Interviewer: A phenylalanine on a helix of the target, a DUF370 domain-containing protein, lies between a hydrophobic patch and a run of acidic residues. A nanobody is modelled against this site.

The target is: MFLHLGGDTSVLLRDVVGIFDLDSIKDSPATKEFLEIARDEGLISMVGTEDKIKSFIITKEKVYYSPISSITLQKRALNIMDLEDGLEEQ

The starting nanobody is: QVQLVESGGGLVQPGGSLRLSCAASGFTFEDSFMTWVRQAPGKGPEWIAVIWERKSRYRTDSTKGRFTISRDNAKNTLYLQMTSLKPEDTALYYCAKFSFSLVIKVYRGPGTQVTVSS

Here is the predicted structure of the unmutated complex.
Amino acid sequence: MFLHLGGDTSVLLRDVVGIFDLDSIKDSPATKEFLEIARDEGLISMVGTEDKIKSFIITKEKVYYSPISSITLQKRALNIMDLEDGLEEQ
Amino acid sequence: QVQLVESGGGLVQPGGSLRLSCAASGFTFEDSFMTWVRQAPGKGPEWIAVIWERKSRYRTDSTKGRFTISRDNAKNTLYLQMTSLKPEDTALYYCAKFSFSLVIKVYRGPGTQVTVSS
């Protein structure tokens, strides 16, 4: 099962560690430290242009910057994980 | 609760070697994003190596080829093998673990002192 991050980019859903809103946590010391490490290691993959990035997605292999909001991506991930689409309750 | 305890520091002569250990508990060690960070007196912290899964990465040319990060999942222990040590490697070395739940959190140990001096 794949989660689409925008453009031609998709990741295995089981490899997703977390989906974060860039603007709401970008200034935290822990977030800044992590993203600096990821950038320095060449682990960041930009999906779209820098000025339009809304979220970052941490996976086991890389960190993706995505123009899709974290809320939208989280909803997509939950829908993919729902193995019982025929049931009204989730 | 997350606990990290470093050991293996000490005083060494230039050109010497040390292996630092970081004993970990209170979390699932095997899949964790872990780093070694150092802080010299009067300077900010500097990450030097990172391991995630079985992949390792190293910061800066000054540590290239001299430091190796590894882990033993059976012992819940992270290692930093340092060789060809230089006076500028003198610092407090600590391991850190990142948690990616609702927010990003970093947990670090108290550190182990490495002093490289004649």

How do they meet?

Designer: That phenylalanine, target F34, touches binder F33, F98 and F100, numbering sequentially along each chain rather than by an antibody scheme. All structures and outcomes here are computed predictions, not measurements. Each candidate is built on and compared with the best design so far, the reference.

Interviewer: How should L102G, in CDR3, rank?

Designer: Above the reference in predicted binding, so it carries forward. Leucine and glycine both merely graze target F20, leaving the gain unexplained by contacts.

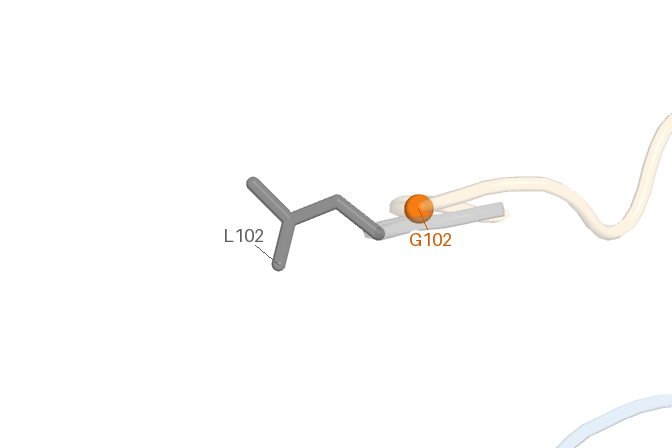
L102G, with no target residue near enough to draw; close-ups show old side chains in gray, new ones in orange and target residues in blue. Throughout, dashed lines are the polar contacts of just the one model drawn; the discussion ignores those that don't recur across predictions.

Interviewer: Does a candidate with E53G and V106L bind better or worse?

Designer: Worse, by prediction, so the reference stands. In CDR2, glycine loses the glutamate's contact with target K60. In CDR3, valine rests against target A30, whereas leucine only brushes A30 and E33. Binder W52 also trades target I58 for E61 and V63. Neither mutation can be blamed alone.

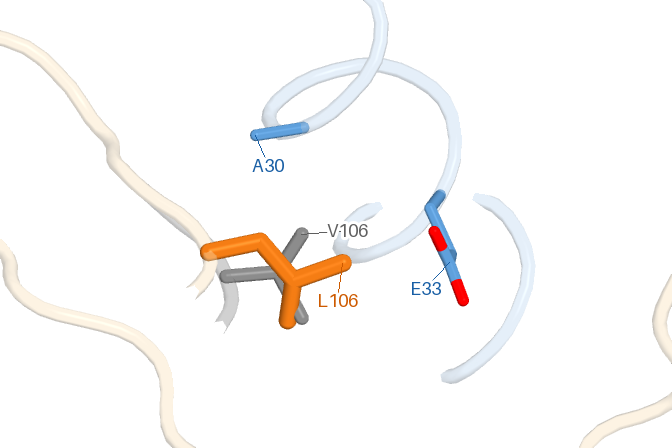
V106L with target A30 and E33.

Interviewer: Is complex formation favoured by R59H with I104E?

Designer: It is predicted to be strongly disfavoured, and no reliable binding arrangement emerges. Binder R59 forms a salt bridge with target D40, while I104 nestles among target F20, A30, T31 and F56. Losing the bridge or burying a charge could each be costly.

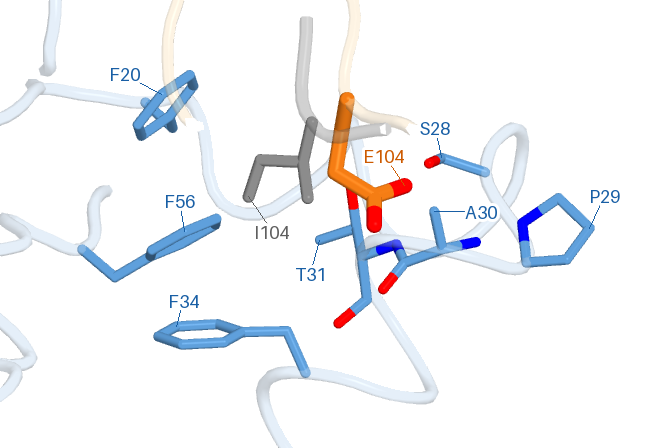
I104E laid onto the reference pose, with target residues including F20, A30, T31 and F56.

Interviewer: What happens to binding with F29V and F98L?

Designer: Predicted binding increases, making this the reference. Binder position 29, in CDR1, has no lasting target contact either way. In CDR3, F98 touches target E33, F34 and I37, while leucine keeps only F34. Framework W47 leaves target D40 and E41 for A30 and E33, gaining a backbone hydrogen bond to E33, and binder W52 loses target I58. The smaller leucine may let the interface resettle, but the mutations' effects aren't separated.

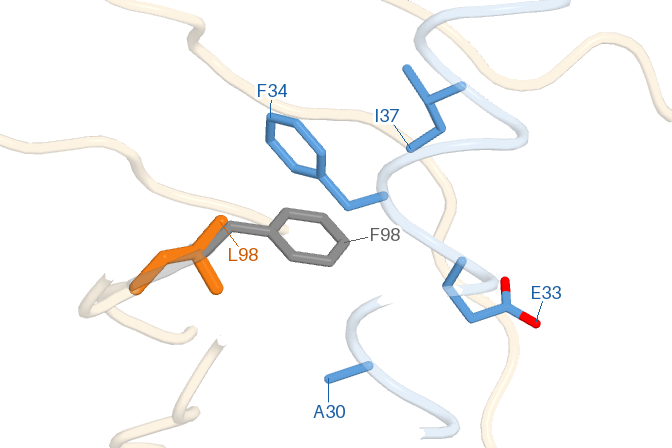
F98L with target A30, E33, F34 and I37.

Interviewer: Is R57Y, in CDR2, worth pursuing?

Designer: No, it is expected to bind far worse. The reference's arginine lies against target E41 and L43 and forms a salt bridge with E41. Tyrosine cannot supply that charge, which may contribute, though this candidate cannot be placed reliably.

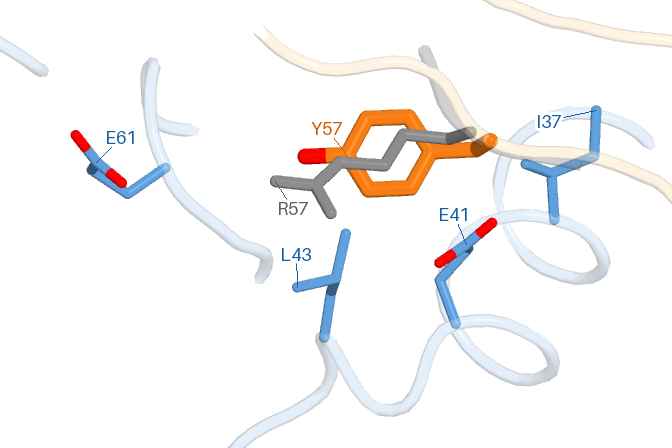
R57Y laid onto the reference pose, with target I37, E41, L43 and E61.

Interviewer: Where does E30R rank?

Designer: About level in predicted binding, so the reference stays. Neither side chain at this CDR1 position steadily touches the target, probably why reversing the charge matters little.

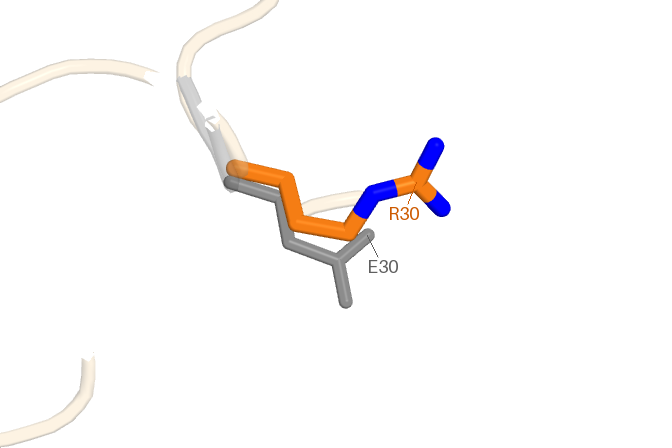
E30R, with no target residue close enough to draw.

Interviewer: Would R57I bind better or worse?

Designer: Far worse, according to the prediction, with no dependable placement. Isoleucine offers a hydrophobic surface, but lacks the long, positively charged side chain that pairs with target E41.

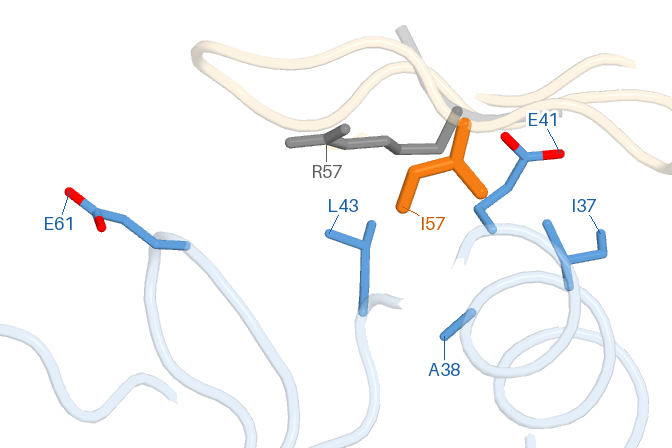
R57I with target I37, A38, E41, L43 and E61.

Interviewer: Does F100Y favour or disfavour the complex?

Designer: It heavily disfavours the modelled complex. This CDR3 phenylalanine sits among target V17, F20, F34 and I58, all hydrophobic. Tyrosine's hydroxyl may lack room or a hydrogen-bond partner there, though its position is too uncertain to tell.

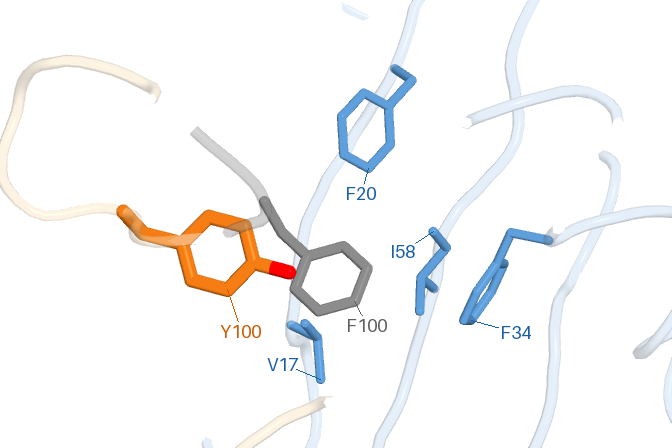
F100Y laid onto the reference pose, with target V17, F20, F34 and I58.

Interviewer: What does R57V do to binding?

Designer: Computed binding decreases. Valine touches target I37 and E41 but gives up L43 and the salt bridge. Backbone hydrogen bonds from binder W47 to target E33 and binder Y58 to target E41 also disappear, as does binder R59's contact with target E36. The disturbance seems to spread along the helix.

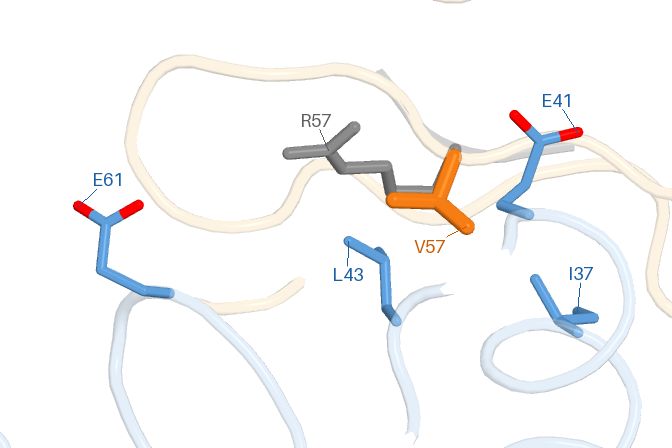
R57V with target I37, E41, L43 and E61.

Interviewer: Is S56P worth pursuing?

Designer: Yes, it is predicted to bind better and becomes the reference. Serine and proline both just skim target E41, so contacts don't explain it. Proline restricts the backbone and might steady CDR2.

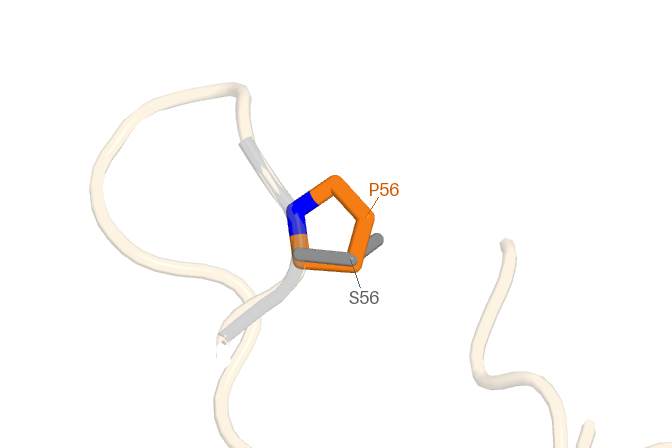
S56P, with no target residue close enough to draw.

Interviewer: How does V106W rank?

Designer: Far below the reference in predicted binding. Valine now only grazes target A30, yet tryptophan leaves no trustworthy arrangement. Its bulk may not fit, consistent with the earlier decline involving leucine here.

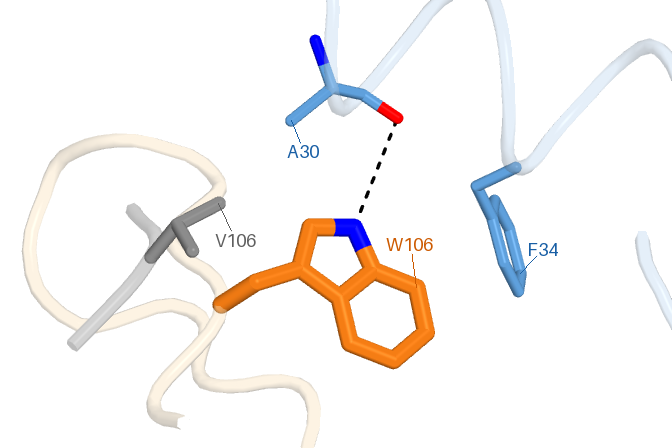
V106W with target A30 and F34.

Interviewer: Is binding better or worse with P56N and R59H?

Designer: Much worse, as computed, and the placement is unresolved. The proline has little contact with target E41, but binder R59 now forms salt bridges with target E33 and D40 and lies along E36 and I37. Shorter, mostly neutral histidine probably cannot match that. Both candidates carrying R59H fall sharply, though neither isolates it.

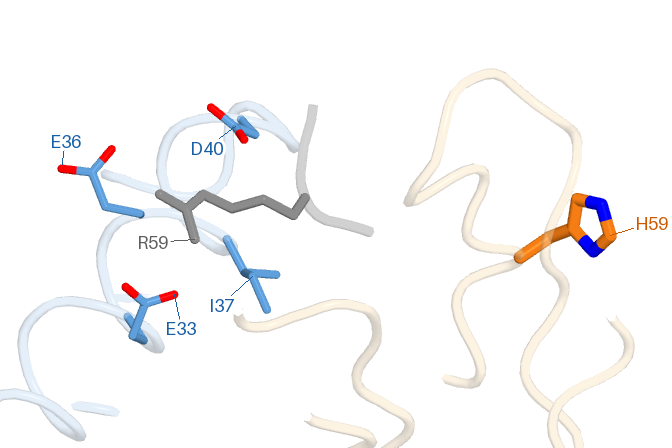
R59H laid onto the reference pose, with target E33, E36, I37 and D40.

Interviewer: Is complex formation favoured by R57L?

Designer: Disfavoured, in the prediction. Leucine preserves contact with target E41 and L43 but loses the salt bridge, suggesting that charge matters. Every replacement here lacks it, although the contacts don't explain why tyrosine and isoleucine cost more than valine and leucine.

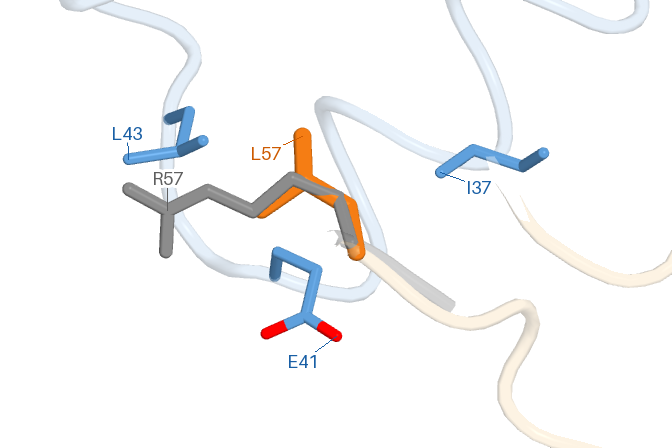
R57L with target I37, E41 and L43.

Interviewer: What happens with V50Y, in CDR2?

Designer: Expected binding decreases. Tyrosine keeps valine's contacts with target F34 and I37 and adds hydrogen bonds to the backbone of F34 and A38. Binder R59's contact with target E36 becomes a salt bridge. However, binder W47 loses target I37, and binder W52 loses target A38. The larger ring may displace its neighbours, outweighing the new bonds.

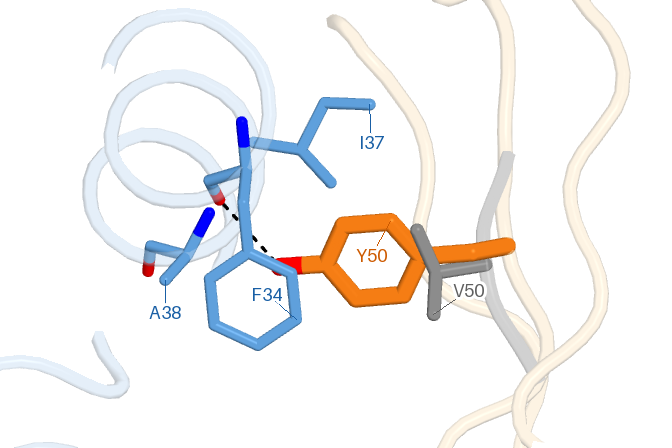
V50Y with target F34, I37 and A38.

Interviewer: Is W52Y with V103L worth pursuing?

Designer: No, predicted binding is far worse, without a credible placement. In CDR2, W52 spans target F34, A38, L43 and K60 through V63, hydrogen bonding to the backbone of T59 and K60. In CDR3, V103 just brushes target F20. Losing the broad indole ring seems the likelier cause, but the mutations come together.

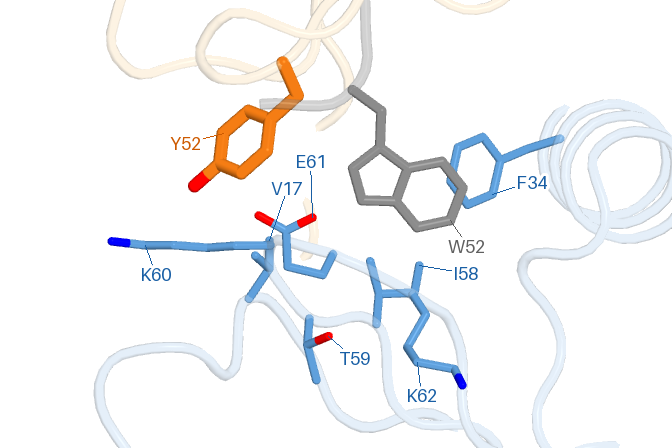
W52Y with target residues including F34, T59, K60, E61 and K62.

Interviewer: How should F100Y with I104S rank?

Designer: Far below the reference in modelled binding, with the arrangement again uncertain. Binder F100 and I104 share target F20, F34 and I58, and reach target V17 and T31 respectively. Both mutations bring hydroxyls to a largely hydrophobic patch. F100Y alone already fares very poorly, so serine's share is unknown.

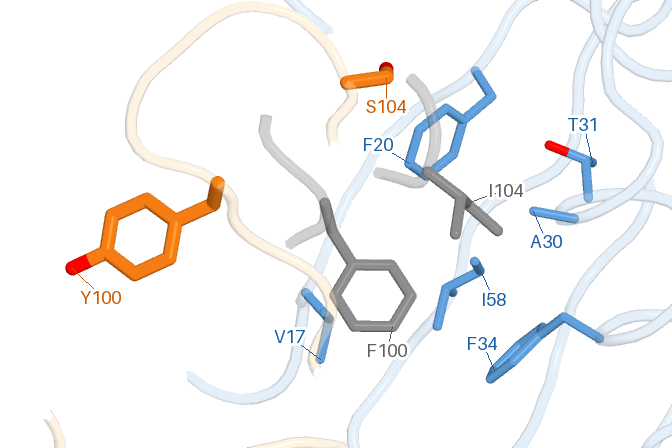
I104S and F100Y laid onto the reference pose, with target V17, F20, A30, T31, F34 and I58.

Interviewer: Which candidate ranks best overall?

Designer: The one carrying F29V, S56P, F98L and L102G. Its predicted binding is far better than the start's, with moderate confidence in the interface.

Its sequence is: QVQLVESGGGLVQPGGSLRLSCAASGFTVEDSFMTWVRQAPGKGPEWIAVIWERKPRYRTDSTKGRFTISRDNAKNTLYLQMTSLKPEDTALYYCAKLSFSGVIKVYRGPGTQVTVSS

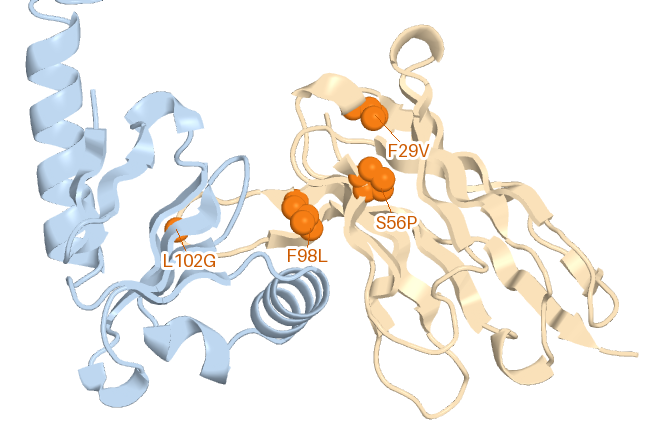
The whole final complex, with the target pale blue, the binder pale orange and side chains that differ from the start as orange spheres.

Interviewer: What does this target want from a binder?

Designer: The predictions favour hydrophobic cover around target F34, with binder F100 and I104 reaching F20 and I58 on the target's strands. They favour a broad tryptophan at binder position 52, spanning the target's helix and loop, and W47 along the helix. The helix's acidic residues suit arginines: binder R57 for target E41, and binder R59 for target E33 and D40.

Around that core, the binder fares better with proline at 56, glycine at 102, and leucine at 98 together with valine at 29. The predictions argue against neutral replacements at 57, bulky rings at 50 or 106 and a hydroxyl at 100. Polar residues at 104, histidine at 59 and tyrosine at 52 also look unfavourable, though that evidence comes only from paired mutations.